Q: The target is a CheW-like domain-containing protein from Methylophaga, possibly just one domain of it: MKSSANSPLDNDLYQLIVIEDQQYALPVHCITTVLALENVLRLPGTNSWLSGVVHVRNAIVPVVNMNKLIEVDVPPHQFNCPLLVLLHHPLDSQRLLGLSVTDVTILMYHSELAEMASSSSTHQCLINSVNDDSQKIHLLDIANLFEQLLQGQN

The starting design is a 68-residue minibinder: SKEEIERLLEEKLKQILENDKKYNRLDKKFKKKGKITKKQEKELNKIVQRMFLLMFEHQKLQHKLDQQ

A model of the two together, with the target as the first chain:
């Protein structure tokens, strides 16, 4: 039992989530908590991928729809996102971001995802095959996500 | 001081709301004339960039207040 409690593999655990009809994987150590997505305050003029803000843990936290941010084509009005996955920056746990999420599914070790990525070409790209050739898992780089939001879409 | 941090939080929230209004105004103006240009898109992106900066700064101030 000693190898599983303190091994580097514990830090390589990924959470699979579903956002509408798309699958994503993100490192568990960047997840602060999972909550019901409630009381979203919409900002006037909010762009399509910034859904608004929520007040959580005394902070104002932006809520992002990843499908709209990376411009994945999703049929309108067929899905809801009842969950908030609250993330923190891997190097700054005080910096928070919310994802609107449809479902939280299984956990996978990075080694399992890496084997799939080797079959599909990359380890941390936003596009990978899952279980077979017809499924994609978008692997999220959380630090890069925060940086992209600060730098815009240039 | 606790009171100074609270004042800074209020200022930051006001800046967040003003920045959102600016985005909305410019987005509507640009899209009213048809397809937006790359220069106009970059202008909108800078406003979004500023929005996240302001929100993260607000979070930092709130955390500092919570440690008081």
């Amino acid at each position: 039992m000693k190898s599983s409690a303190n091994s580097p593999l514990d830090n390589d655990l990924y959470q699979l989530i579903v956002i509408e009809d798309q699958q994503y994987a993100l490192p568990v150590h960047c997840i602060t908590t999972v909550l019901a997505l409630e009381n979203v305050l919409r900002l006037p003029g909010t762009n399509s991928w910034l859904s608004g803000v929520v007040h959580v843990r005394n902070a104002i936290v932006p809520v992002v729809n990843m499908n709209k941010l990376i411009e994945v084509d999703v049929p309108p009005h067929q899905f809801n996102c009842p969950l908030l996955v609250l993330l923190h920056h891997p190097l700054d746990s005080q910096r928070l971001l919310g994802l609107s999420v449809t479902d939280v599914t299984i956990l996978m070790y990075h080694s399992e995802l890496a084997e799939m990525a080797s079959s599909s070409s990359t380890h941390q790209c936003l596009i990978n095959s899952v279980n077979d050739d017809s499924q994609k898992i978008h692997l999220l780089d959380i630090a890069n996500l925060f940086e992209q939001l600060l730098q815009g879409q240039n | 001081s606790k009171e100074e941090i609270e004042r800074l939080l209020e200022e930051k929230l006001k800046q967040i709301l003003e920045n959102d209004k600016k985005y909305n105004r410019l987005d509507k103006k640009f899209k009213k004339k048809g397809k937006i240009t790359k220069k106009q898109e970059k202008e909108l992106n800078k406003i979004v960039q500023r929005m996240f900066l302001l929100m993260f700064e607000h979070q930092k101030l709130q955390h500092k207040l919570d440690q008081q």

Where do they meet?

A: The binder's first helix lies against the target loop from Leu43 to Asn47. Its second helix covers a largely hydrophobic surface that includes the target's Trp49, Val53, Pro62, Phe146 and Leu150. Nothing here is measured: the structures and all effects on binding are a model's predictions.

Q: What does F52H, in the second helix, do?

A: It is expected to reduce affinity sharply. The binder's Phe52 nestles among the target's Trp49, Leu50, Pro62, Val64 and Leu149, whereas the histidine mutant cannot be placed reliably. A smaller, polar ring probably suits such greasy surroundings poorly.

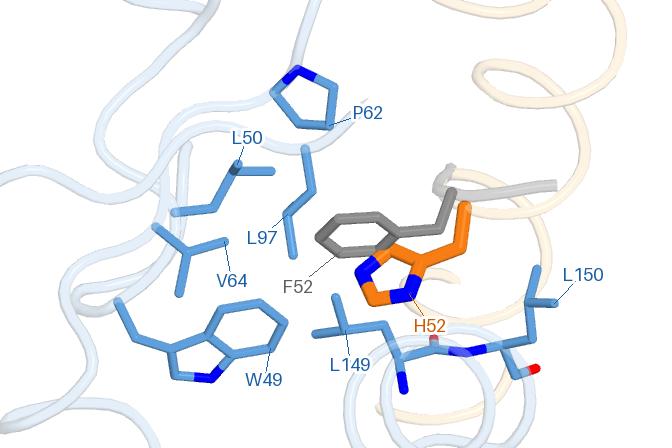
F52H laid onto the earlier design's pose, with the old side chain gray, the new one orange, and target residues including Trp49, Pro62 and Leu149 blue. Throughout, dashed lines are the polar contacts of just the one model drawn; the discussion ignores those that don't recur across predictions.

Q: And N24Q, in the first helix?

A: Predicted affinity hardly moves. Glutamine rests on the target's Pro44 just as asparagine does. Elsewhere, binder Tyr23 and Lys31 pick up target Pro44 and Thr46 respectively, while binder Leu53 loses target Leu150, with no net benefit.

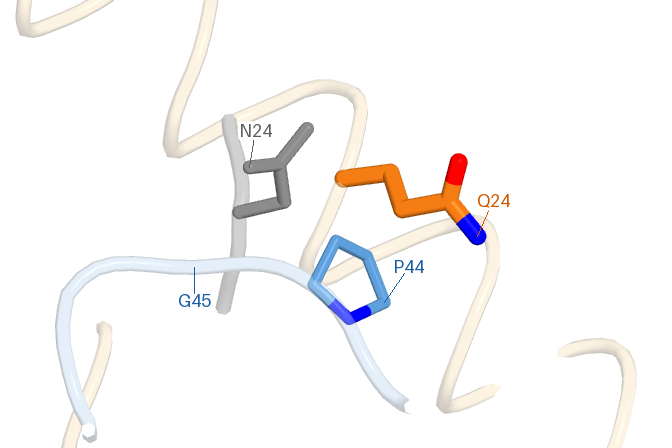
N24Q beside the target's Pro44 and Gly45.

Q: How does Q49Y fare in the second helix?

A: It is expected to leave affinity about level, so the starting design remains the running best. Gln49 touches the target's Leu150 and Gln151, and tyrosine meets Trp49, Leu149 and Gly152 instead. Binder Val48 also gains target Leu50, and binder Phe56 gains target Pro62, but added contacts need not mean a better design.

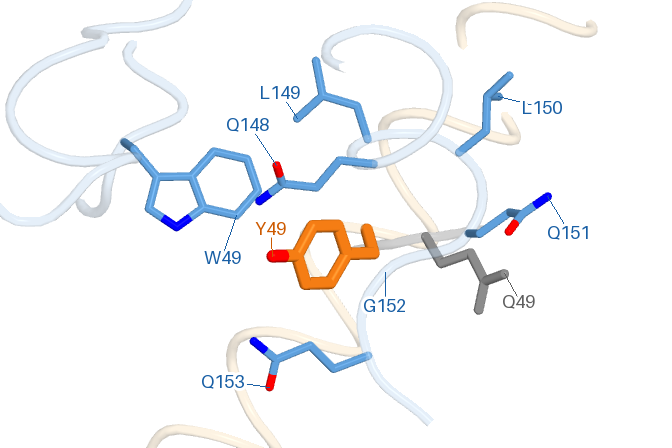
Q49Y with the target's Trp49 and the stretch from Gln148 to Gln153.

Q: What about N24E?

A: This mutation is expected to enhance affinity, and the mutant becomes the running best. The side chain lies against the target's Pro44 both before and after, so the contacts don't explain the gain. Since the similarly sized glutamine makes no difference, the negative charge may be what helps.

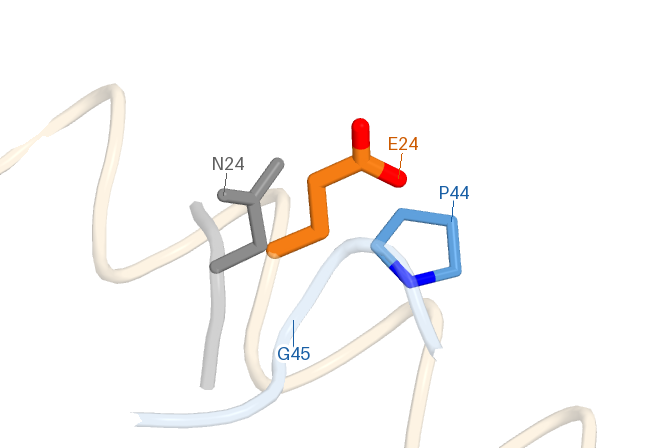
N24E next to the target's Pro44 and Gly45.

Q: With Glu24 carried forward, what happens with Q62Y?

A: Affinity is expected to fall. Late in the binder's second helix, both glutamine and tyrosine lean on the target's Asn58. The ring finds no new partner, and its bulk may be awkward beside that polar loop residue.

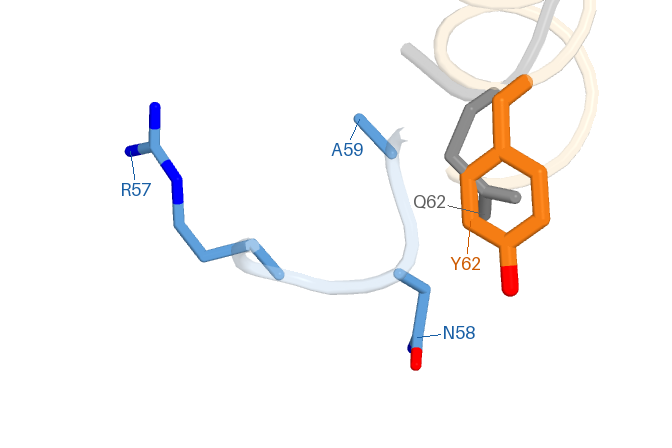
Q62Y near the target's Arg57, Asn58 and Ala59.

Q: And H58R, a turn earlier?

A: A large reduction in affinity is predicted. Arginine keeps the contact that His58 has with the target's Ile60, so no lost partner accounts for it. Perhaps a compact ring sits better on that hydrophobic side chain than a long, charged one does.

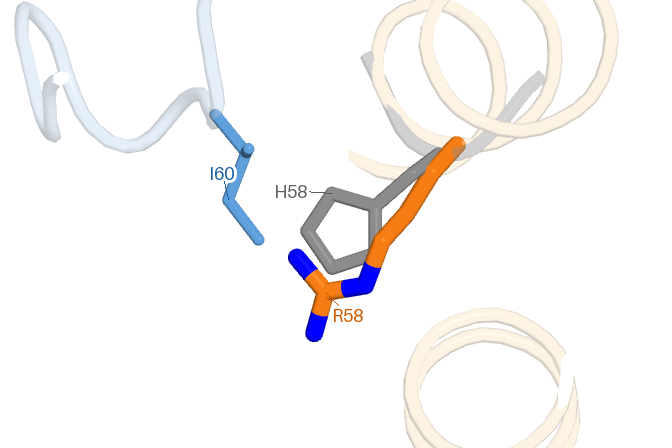
H58R alongside the target's Ile60.

Q: What if F52M and M55Y come together?

A: The pair is expected to reduce affinity. Met52 retains most of the phenylalanine's partners but lets go of the target's Val64. Tyr55 keeps the methionine's contacts with target Val53 and Pro62 and adds Ile60. A looser fit at 52 or a bulky, more polar ring at 55 could be responsible, but this mutant cannot separate them.

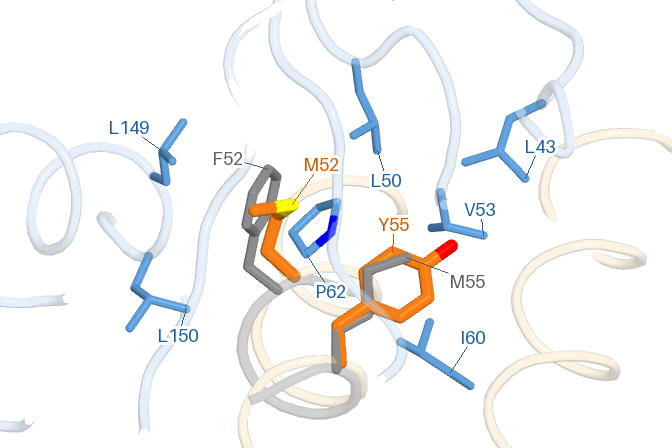
F52M and M55Y among target residues including Leu50, Val53, Ile60 and Pro62.

Q: How about D20N with Q49M, one in each helix?

A: Lower affinity is expected here. Asn20 stays against the target's Leu43, as Asp20 does, and adds a hydrogen bond to the backbone of Pro44. Met49 lies along target Leu150, Gln151 and Gly152, but lacks the hydrogen bond to the Gln151 backbone that Gln49 makes in the running best. That loss may matter, though either mutation could be at fault.

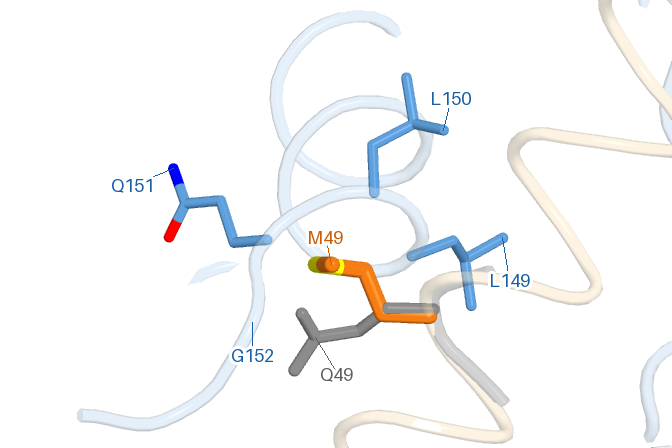
Q49M beside the target's Leu149 through Gly152.

Q: What does Y23L do in the first helix?

A: It is expected to reduce affinity greatly. The binder's Tyr23 lies over the target's Gly45, while leucine touches Pro44 instead. Glycine leaves the loop backbone exposed, and a flat ring plausibly covers it better than a short, branched side chain can.

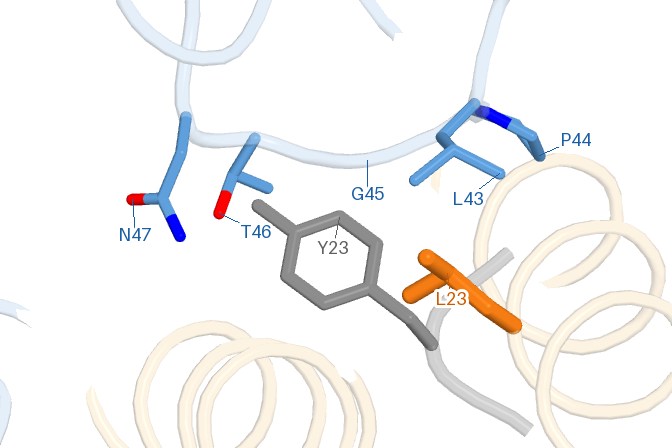
Y23L along the target's Leu43 through Asn47.

Q: And F56H, back in the second helix?

A: Predicted affinity drops steeply. Phe56 fits against the target's Arg95, Phe146 and Leu150, and with histidine there is no trustworthy bound arrangement to inspect. As at binder position 52, the likely problem is a polar ring in a mostly hydrophobic spot.

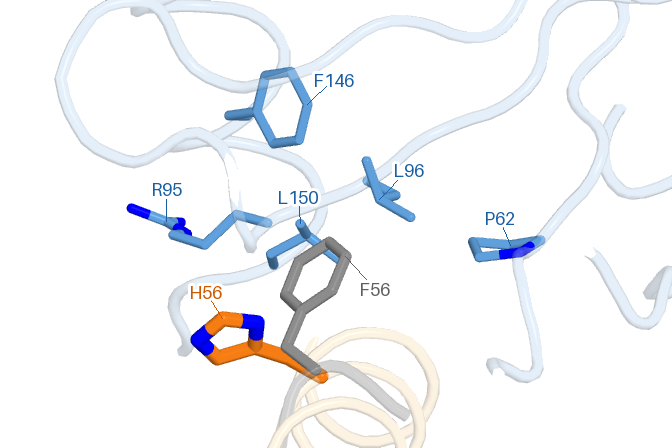
F56H with target residues including Arg95, Phe146 and Leu150.

Q: What comes of combining E24D and Q49D?

A: Together they are expected to reduce affinity by a wide margin. Asp24 still reaches the target's Pro44. Asp49 touches target Gly152, giving up the glutamine's contact and backbone hydrogen bond with Gln151, and binder Phe52 slips off target Val64. A negative charge may be unwelcome near the carbonyls at the end of that target helix, but the shortening at 24 could also contribute.

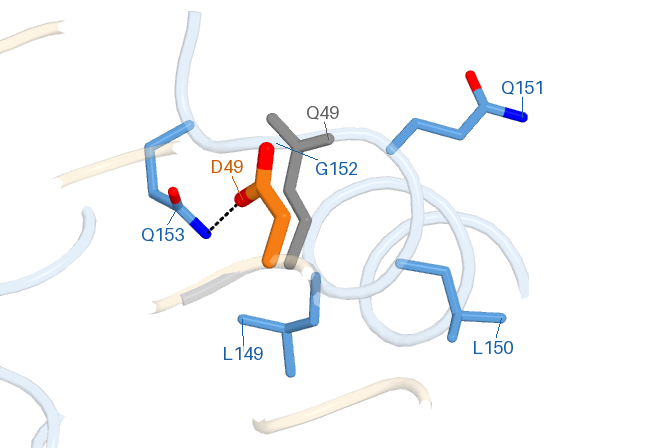
Q49D near the target's Leu149 through Gln153.

Q: How does Y23E compare with the running best?

A: It is expected to reduce affinity, so the N24E design stays. Glutamate keeps the tyrosine's contact with the target's Gly45 but has no broad face to lay on it. Taken with the leucine mutant, this suggests that the aromatic ring is useful here.

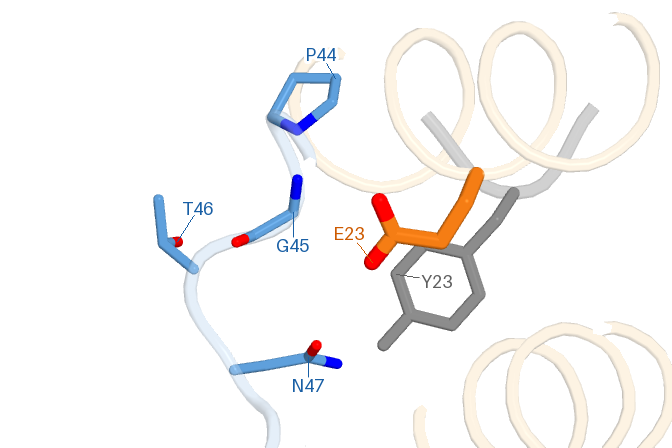
Y23E by the target's Pro44 through Asn47.

Q: What about M55L?

A: Enhanced affinity is predicted, and Leu55 joins Glu24 in the running best. In the middle of the second helix, leucine touches the same target residues as methionine, Val53 and Pro62. Being less flexible and well suited to a helix, it may settle on that hydrophobic patch at lower cost, though the contacts alone don't show this.

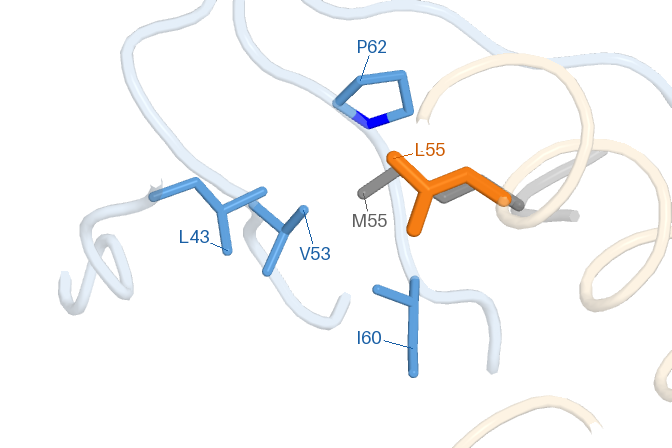
M55L with the target's Leu43, Val53, Ile60 and Pro62.

Q: And D66Y, near the binder's C-terminus?

A: That is expected to reduce affinity. Asp66 hydrogen-bonds to the target's Asn58, and tyrosine both bonds to it and presses against it. However, binder Gln62 loses Asn58, and binder Gln49 loses target Leu150. The larger side chain may make its contact at the expense of others.

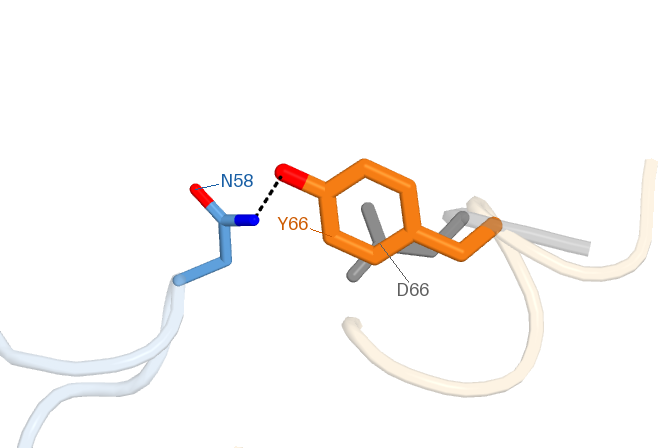
D66Y next to the target's Asn58.

Q: What does Q49N change?

A: Essentially nothing in predicted affinity, so it isn't kept. In the running best, Gln49 rests on the target's Leu150, Gln151 and Gly152. The shorter amide gives up Gly152 and forms a hydrogen bond to the backbone of target Leu149, apparently an even trade.

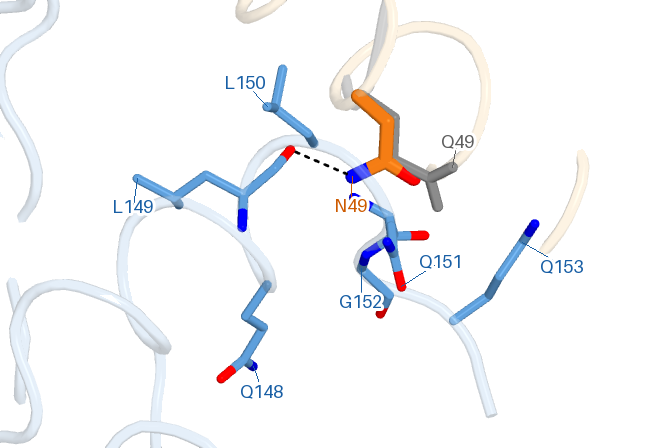
Q49N beside the target's Gln148 through Gln153.

Q: How do D20S and Q49S fare together?

A: They are expected to enhance affinity, and both enter the running best. Where Asp20 touches the target's Leu43, Ser20 sits on Pro44 and hydrogen-bonds to the Gly45 backbone through both its side chain and its own backbone. Binder Lys21 now reaches Pro44 too. Ser49 keeps target Leu150 and exchanges the glutamine's other packing for hydrogen bonds to the backbone of Leu149 and Gly152. Small hydroxyl side chains may let the helices approach the target's backbone closely, but neither serine can be credited alone.

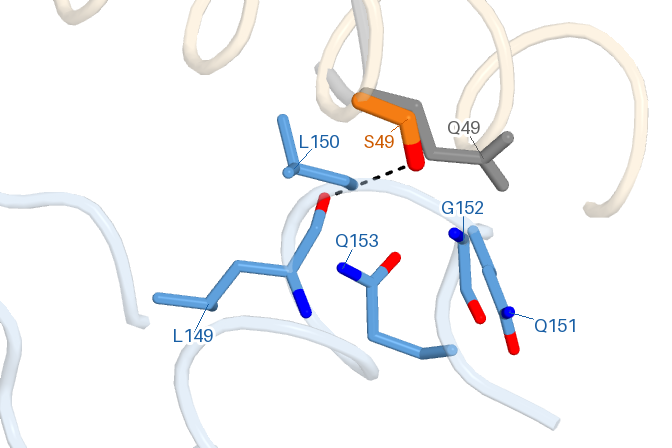
Q49S with the target's Leu149 through Gln153.

Q: What about L55F with K60Y?

A: No appreciable change in affinity is expected, and neither is carried forward. Phe55 covers the target's Val53 and Pro62 as leucine does, while binder position 60 has no lasting target partner as either lysine or tyrosine. Binder Tyr23 and Asn45 gain hydrogen bonds to target Asn47, and binder Ser20 gains target Leu43, but binder Phe52 loses target Val64. These shifts may cancel.

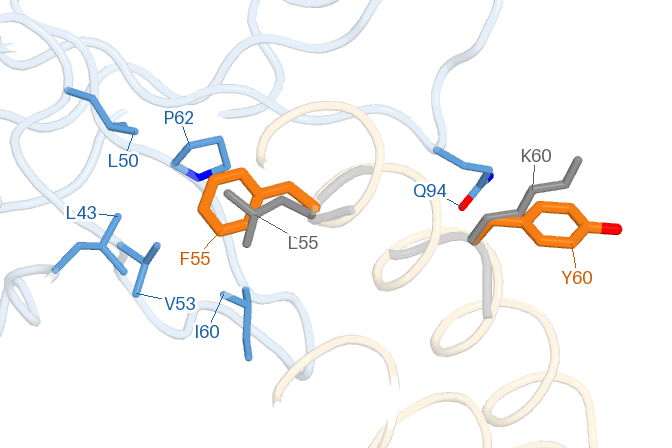
L55F and K60Y with target residues including Val53, Pro62 and Gln94.

Q: And L53Y?

A: Predicted affinity holds roughly steady, and the running best keeps its leucine. Leu53, in the second helix, leans on the target's Leu150, which tyrosine only grazes. That contact therefore seems to contribute little.

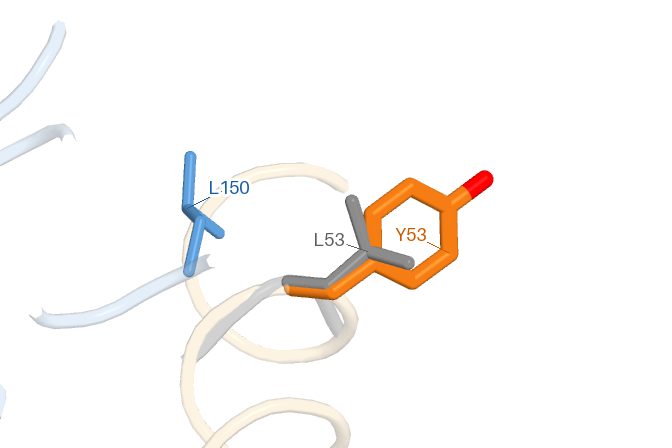
L53Y near the target's Leu150.

Q: Which design comes out best overall?

A: The one carrying D20S, N24E, Q49S and M55L, which together are expected to enhance affinity greatly over the start. Its interface is modelled with confidence, and its sequence is: SKEEIERLLEEKLKQILENSKKYERLDKKFKKKGKITKKQEKELNKIVSRMFLLLFEHQKLQHKLDQQ

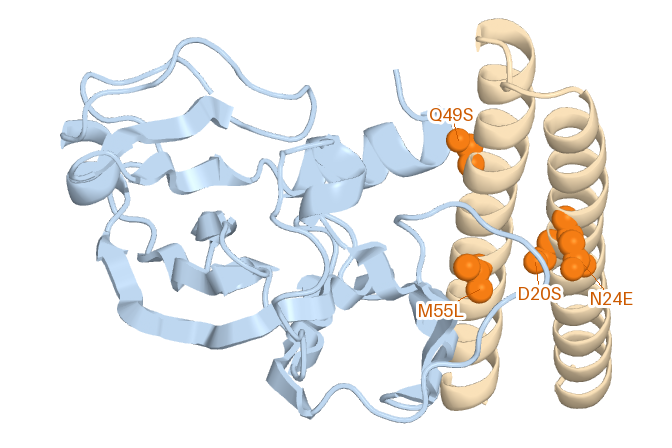
The whole final complex, with the target pale blue, the binder pale orange and the side chains that differ from the start as orange spheres.

Q: So what does this target want from a binder?

A: The predictions favor a hydrophobic center on the second helix: Phe52 against the target's Trp49, Leu50, Pro62, Val64 and Leu149, and Phe56 against its Arg95, Phe146 and Leu150. Between them, leucine is preferred to methionine at binder position 55, over target Val53 and Pro62, and phenylalanine appears tolerated there, at least alongside K60Y.

Around that center, they favor the binder's Tyr23 and Glu24 on the target loop around Pro44 and Gly45, and Ser20 and Ser49, as a pair, hydrogen-bonding to the target's backbone. Farther along, they favor keeping His58 on target Ile60, and Gln62 and Asp66 by target Asn58. The binder's Gln59 bonds to the backbone of target Ile60 and Leu96, and its His63 to target Gln94, though no mutant tests their worth.

The predictions argue most strongly against histidine at binder position 52 or 56, arginine at 58, leucine at 23 and paired aspartates at 24 and 49. They also disfavor glutamate at 23, tyrosine at 62 or 66, and the pairs F52M with M55Y and D20N with Q49M. Overall, they favor keeping the central rings nonpolar and meeting the target's exposed backbone closely, with no reward for extra bulk at the edges.